# Nanobody variants against a Veillonella dTTP/UTP pyrophosphatase

The starting design was a 121-residue nanobody (VHH) that sat across helices and a strand of the target, a dTTP/UTP pyrophosphatase from Veillonella.

Target sequence: MKLYLASGSPRRRELLDQLAIPFTVVKSTYEEHNEQYESPYELVEQQALGKALEAVLPEITANETPYVVLGADTIVVHRNHKLGKPANEIEAKTMLQELSGEYHEVVTGVALCRYEGAHQLVSQKVFHVRTKVYFFPLSDKEIIDYVATGEPLDKAGAYGIQGKGAYLVKGIEGSYTNVVGLPVEMVARELTQW

Starting nanobody: QWQLVESGGGLVQAGGSLRLSCTASGFTFSINNMGWYRQTAGNEREWVALISPQGFTTYADSVKGRFTISRDNAKNTVYLQMNSLKPEDTAVYYCTASIRPPGNPVRELYWGQGTPVTVSS

All structures and binding effects here are predictions, not measurements, and may be mistaken. Residues are numbered sequentially along each chain, without an antibody numbering scheme.

CDR3 ran along the target strand. Its Val106 lay against target Lys125, Phe127 and the helical Glu190, Arg107 paired backbones with target Val126, and Leu109 rested on target Gln124. Binder Arg100 and Arg107 formed salt bridges with Glu45 on a target helix.

In the framework, Tyr37 touched target Leu121 and hydrogen-bonded to Gln124, Arg45 lay against target Gln120 and paired backbones with Leu121, and Trp47 covered target Leu53. Phe56 of CDR2 met target Gln36 and Tyr37.

Each design was built from the best one so far, the incumbent, and compared with it.

## Design 1: S52N

S52N in CDR2 was predicted to be harmless, with no clear benefit. Ser52 had only grazed target Tyr37, whereas the longer asparagine hydrogen-bonded to target Glu42. A surface hydrogen bond competes with water, which may be why it added so little. The starting design remained the incumbent.

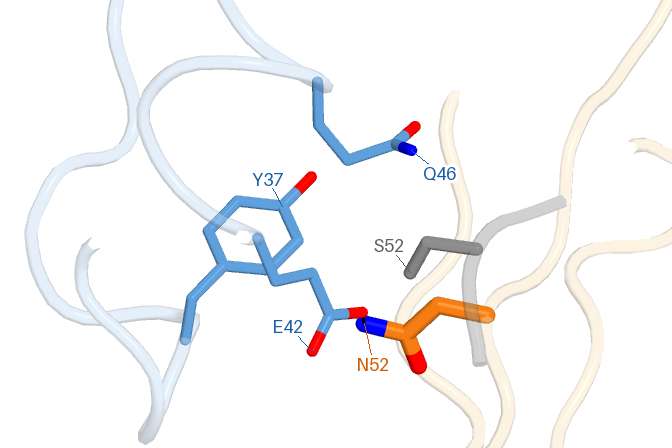
S52N beside target Tyr37, Glu42 and Gln46, with the old side chain in gray, the new one in orange and target residues in blue. In every panel, a dashed line is a polar contact in that particular model; the discussion ignores those that don't recur across predictions.

## Design 2: V106R

The CDR3 edit V106R was predicted to impair binding severely. Valine had nestled against target Lys125, Phe127 and Glu190, and with arginine the nanobody could not be placed reliably. Although Glu190 offered an opposite charge, a long cationic side chain probably fitted poorly in a compact site bordered by lysine. Val106 stayed.

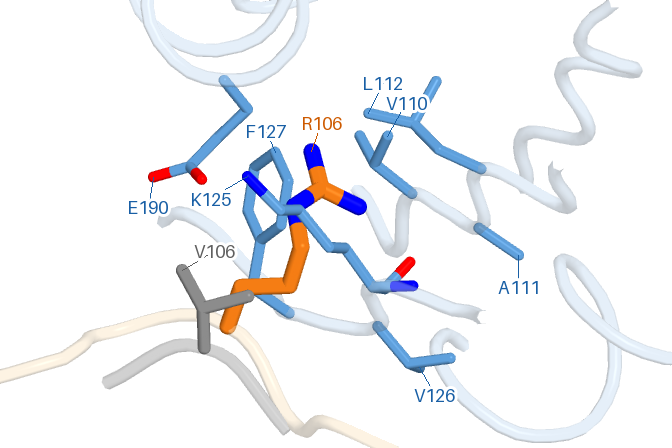
V106R laid onto the earlier design's pose, near target Lys125, Val126, Phe127 and Glu190.

## Design 3: F56W

With F56W in CDR2, predicted affinity increased. Phenylalanine had rested on target Gln36 and Tyr37, while tryptophan lay against target Tyr30, His33 and Gly50. Binder Asn33 also gained a hydrogen bond to target Gln46. The larger ring's reach to a different patch may have helped, as may the accompanying bond. This design became the incumbent.

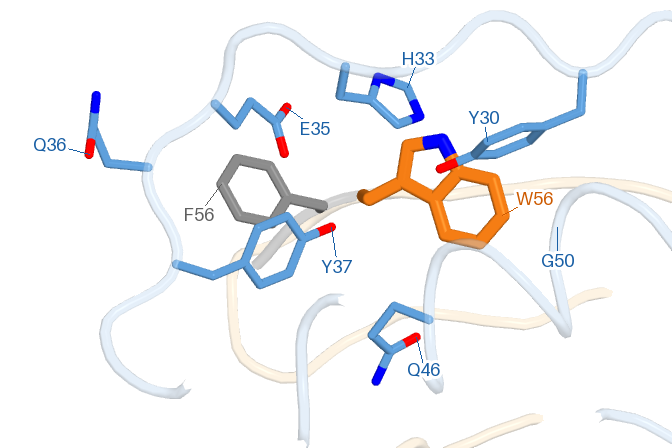
F56W among target Tyr30, His33, Gln36, Tyr37, Gln46 and Gly50.

## Design 4: R100K

R100K in CDR3 was predicted to destabilize the complex greatly. In the incumbent, Arg100 formed salt bridges with target Glu42 and Glu45; the lysine variant had no dependable binding geometry. Since lysine kept the charge, the site seemed to need arginine's reach or its flat guanidinium group, which can hydrogen-bond across a carboxylate. The edit was dropped.

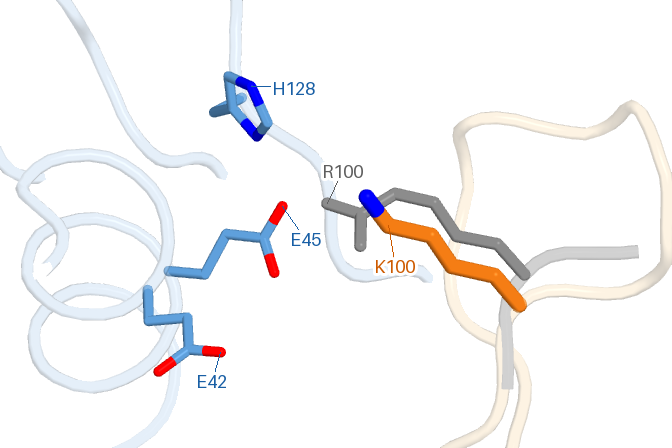
R100K with target Glu42, Glu45 and His128.

## Design 5: V106R and R107W

When V106R and R107W were combined in CDR3, the modelled interaction became far weaker. Val106 had contacted target Lys125 and Phe127. Arg107 had formed salt bridges with target Glu42 and Glu45 while lying against Val126 and bonding to its backbone. The variant's placement was too uncertain to assign new contacts. V106R had already been damaging alone, so this design said little about R107W. Neither edit was kept.

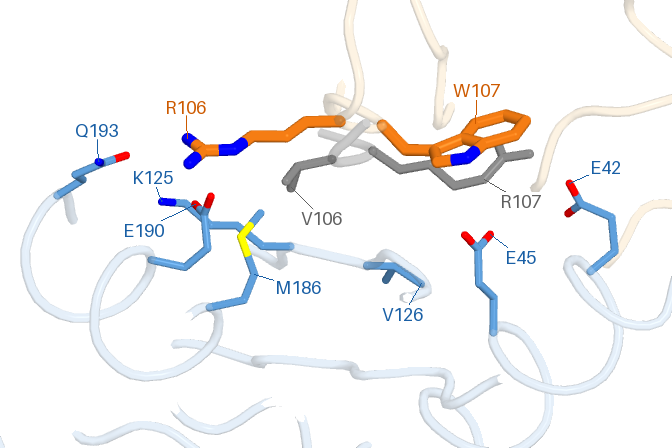
V106R and R107W superimposed on the earlier pose, with target Glu42, Glu45, Lys125, Val126 and Glu190.

## Design 6: W56V

W56V in CDR2 was predicted to improve binding. Valine gave up tryptophan's contacts with target Tyr30, His33 and Gly50 and returned to Gln36 and Tyr37. Elsewhere, binder Glu44 met target His119, Val106 regained target Glu190, and Trp111 hydrogen-bonded to the backbone of target Val122. The bond between binder Asn33 and target Gln46 disappeared.

Size alone could not explain this position, since both a larger and a smaller residue outranked phenylalanine. Valine may have let the whole nanobody settle differently against the strand. The design with Val56 became the incumbent.

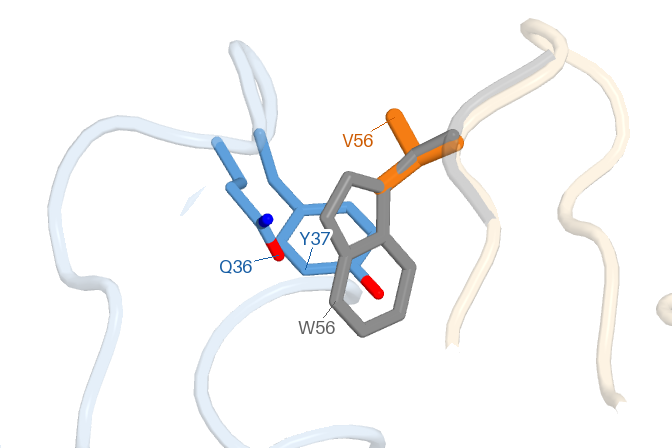
W56V beside target Gln36 and Tyr37, with the old binder laid onto the new pose.

## Design 7: R107W

On its own, R107W in CDR3 was predicted to be very harmful. Tryptophan preserved both the packing and the backbone pairing with target Val126, but the salt bridge to target Glu45 became a hydrogen bond from a neutral side chain. Binder Val106 lost target Glu190, while Asn33 recovered its bond to target Gln46. With the strand pairing intact, the missing charge was a likely cause, perhaps compounded by the ring's bulk. Arg107 was retained.

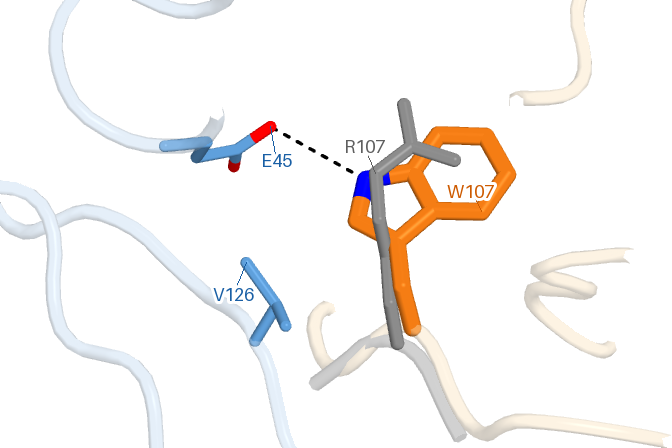
R107W with target Glu45 and Val126.

## Design 8: R107L

Predicted affinity decreased sharply with R107L at the same CDR3 position. Arginine had linked target Glu45 on the helix with Val126 on the strand, and no trustworthy arrangement emerged for leucine. A hydrophobic side chain might cover Val126, but it offers a carboxylate nothing, which again pointed to the salt bridge. The incumbent stood.

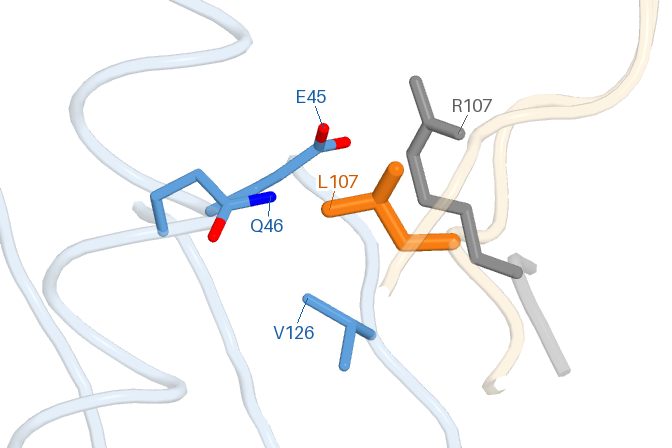
R107L near target Glu45, Gln46 and Val126.

## Design 9: L109V

L109V, late in CDR3, was predicted to impair binding greatly. Leu109 had both rested on target Gln124 and paired with its backbone; valine kept only the packing. The framework also lost the Tyr37 hydrogen bond to target Gln124, along with the Glu44 contact and Arg45 backbone bond to target His119.

New contacts from binder Asn33 to target Gln46 and from Leu50 to target Leu49 did not compensate. Valine is shorter and branches closer to the backbone, which may have shifted the nanobody's seating on the strand. Leu109 stayed.

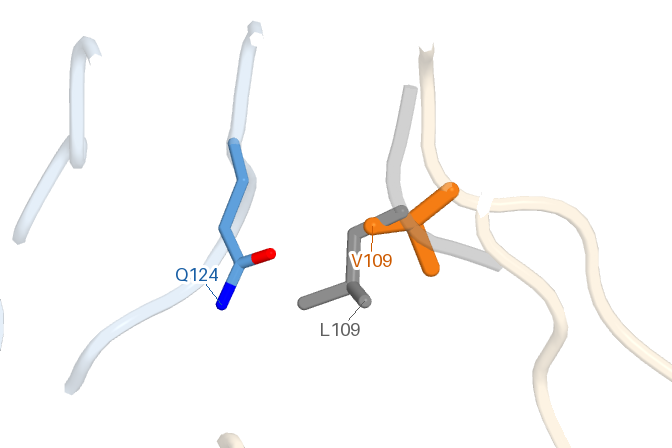
L109V against target Gln124.

## Design 10: V106N

The modelled interaction became much weaker with V106N in CDR3. Valine had fitted against target Lys125, Phe127 and Glu190, but the asparagine variant could not be positioned with confidence. Asparagine is fairly close to valine in size, so this result and V106R together suggested a need for nonpolar contact with the aromatic ring and the neighbouring side-chain stems. The edit was discarded.

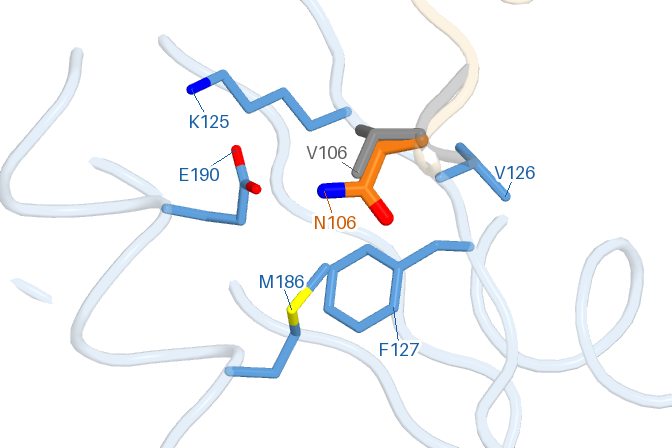
V106N overlaid on the earlier pose, with target Lys125, Phe127, Met186 and Glu190.

## Design 11: R100I

R100I in CDR3 was predicted to be strongly destabilizing. It removed the side chain that formed a salt bridge with target Glu45 and left no reliable model of the complex. Isoleucine has neither charge nor side-chain hydrogen-bond donors. As lysine had also fared badly, the preference appeared to be for arginine itself, and Arg100 was kept.

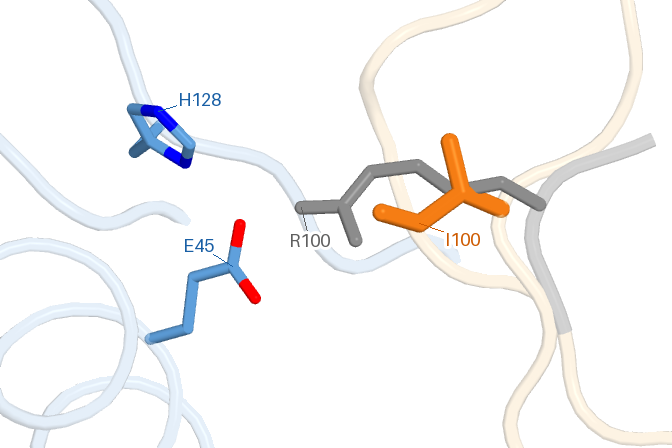
R100I placed on the earlier pose, beside target Glu45 and His128.

## Design 12: N33P

The CDR1 edit N33P was predicted to be helpful. Asn33 had made only glancing contact with target Glu42 and Gln46. Proline sat against Gln46, and binder Leu50 came into contact with target Leu49. The ring may have fitted the helix more closely, or steadied the loop by restricting its backbone. This design became the incumbent.

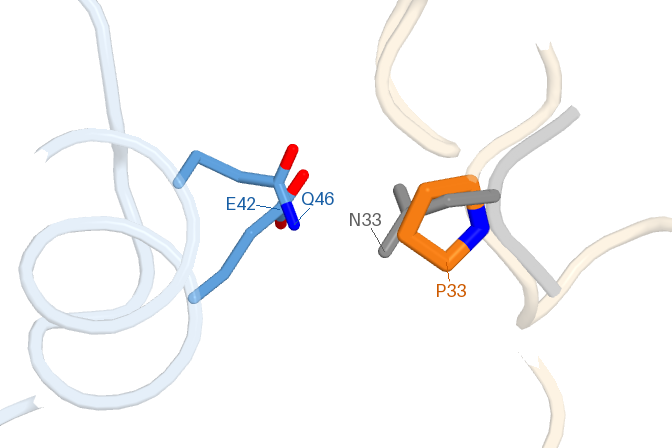
N33P with target Glu42 and Gln46.

## Design 13: I31E and Q54S

Together, I31E in CDR1 and Q54S in CDR2 were predicted to stabilize the complex. Position 31 had no persistent target contact before or after. Gln54 had only brushed target Glu42, whereas Ser54 hydrogen-bonded to it through both backbone and side chain. Binder Ser52 also gained contact with target Gln46.

Serine holds its hydroxyl close to the backbone, so both can engage the same carboxylate. That was a plausible source of the gain, but neither edit was tested alone. Both were carried into the new incumbent.

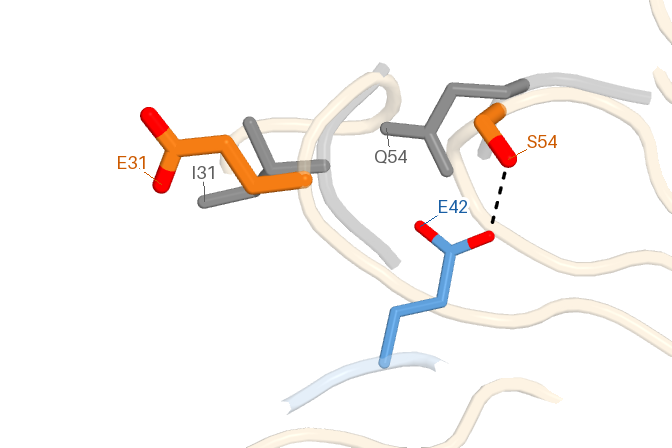
Q54S and I31E, shown with target Glu42.

## Design 14: P33T

P33T in CDR1 left predicted affinity about the same. Threonine kept proline's packing against target Gln46 and added a hydrogen bond to it. This suggested that a compact side chain against Gln46 mattered more than either proline's rigidity or the extra bond. The incumbent kept Pro33.

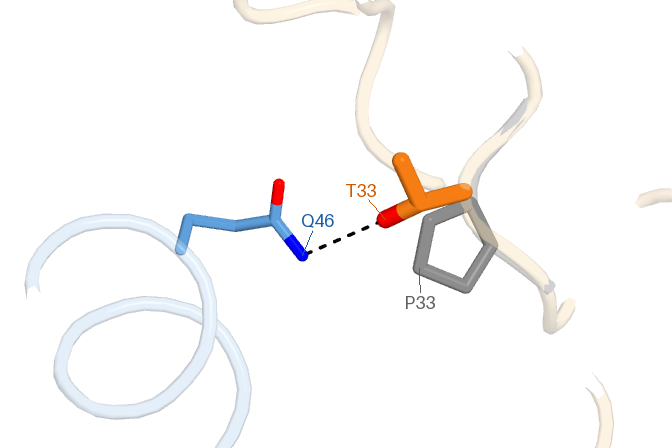
P33T against target Gln46.

## Design 15: R107S

R107S in CDR3 was predicted to impair binding. Serine maintained the backbone pairing with target Val126 and added a side-chain hydrogen bond to that backbone, while binder Leu109 gained a backbone bond to target Gln124. However, the salt bridge to target Glu45 and the packing on Val126 were gone, and the added bonds apparently could not replace them. The edit was not kept.

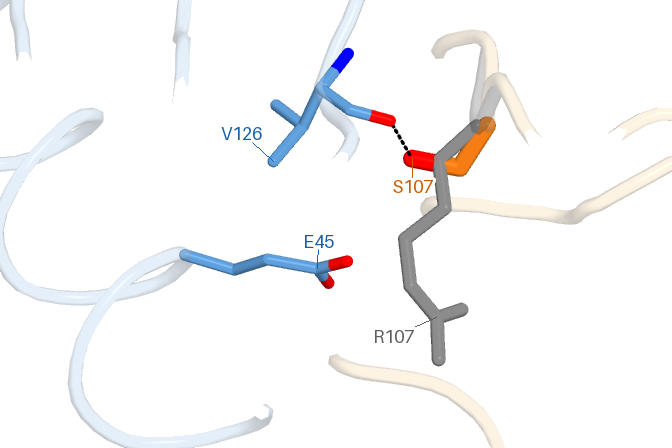
R107S with target Glu45 and Val126.

## The final design

Design 13 was the best overall. It differed from the start by I31E, N33P, Q54S and F56V, and its predicted binding was far better.

Final nanobody: QWQLVESGGGLVQAGGSLRLSCTASGFTFSENPMGWYRQTAGNEREWVALISPSGVTTYADSVKGRFTISRDNAKNTVYLQMNSLKPEDTAVYYCTASIRPPGNPVRELYWGQGTPVTVSS

Its interface was modelled with confidence. CDR3 and the framework held the target strand, while binder Ser52, Pro53 and Ser54 gathered around target Glu42, with the serines hydrogen-bonding to it. Binder Asp61 lay near target Glu54, a possible repulsion that no edit tested.

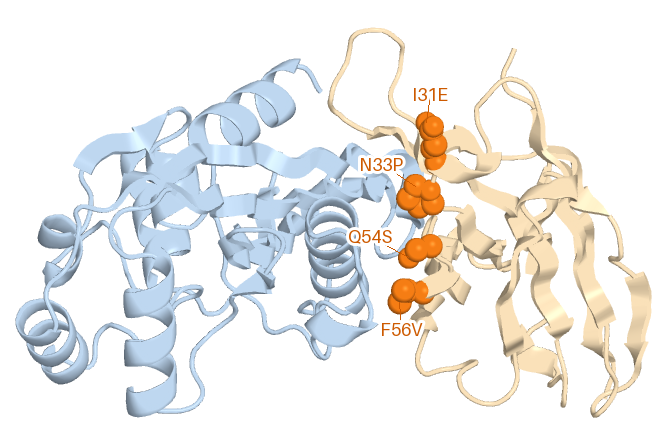
The whole final complex, with the target in pale blue, the binder in pale orange and side chains that differ from the start as orange spheres.

## What this target wants from a binder

The predictions favor a CDR3 with arginines at 100 and 107 facing target Glu45, a small nonpolar valine at 106 against target Lys125 and Phe127, and leucine at 109 on target Gln124. Framework Tyr37, Glu44, Arg45 and Trp111 extend the modelled contact along the strand, and Trp47 covers target Leu53, though none of these was varied.

Toward the helices, the predictions favor compact side chains: proline or threonine at 33 against target Gln46, and valine at 56 against target Gln36 and Tyr37. Target Glu42 is suited by small hydrogen-bond donors, with serine or asparagine at 52 and serine at 54, the latter tested only alongside binder Glu31.

They disfavor replacing either CDR3 arginine, even with lysine at 100, putting a polar or charged residue at 106, and shortening Leu109 to valine. Extra hydrogen bonds alone did not reliably raise predicted affinity, and they did not make up for losing a salt bridge to target Glu45.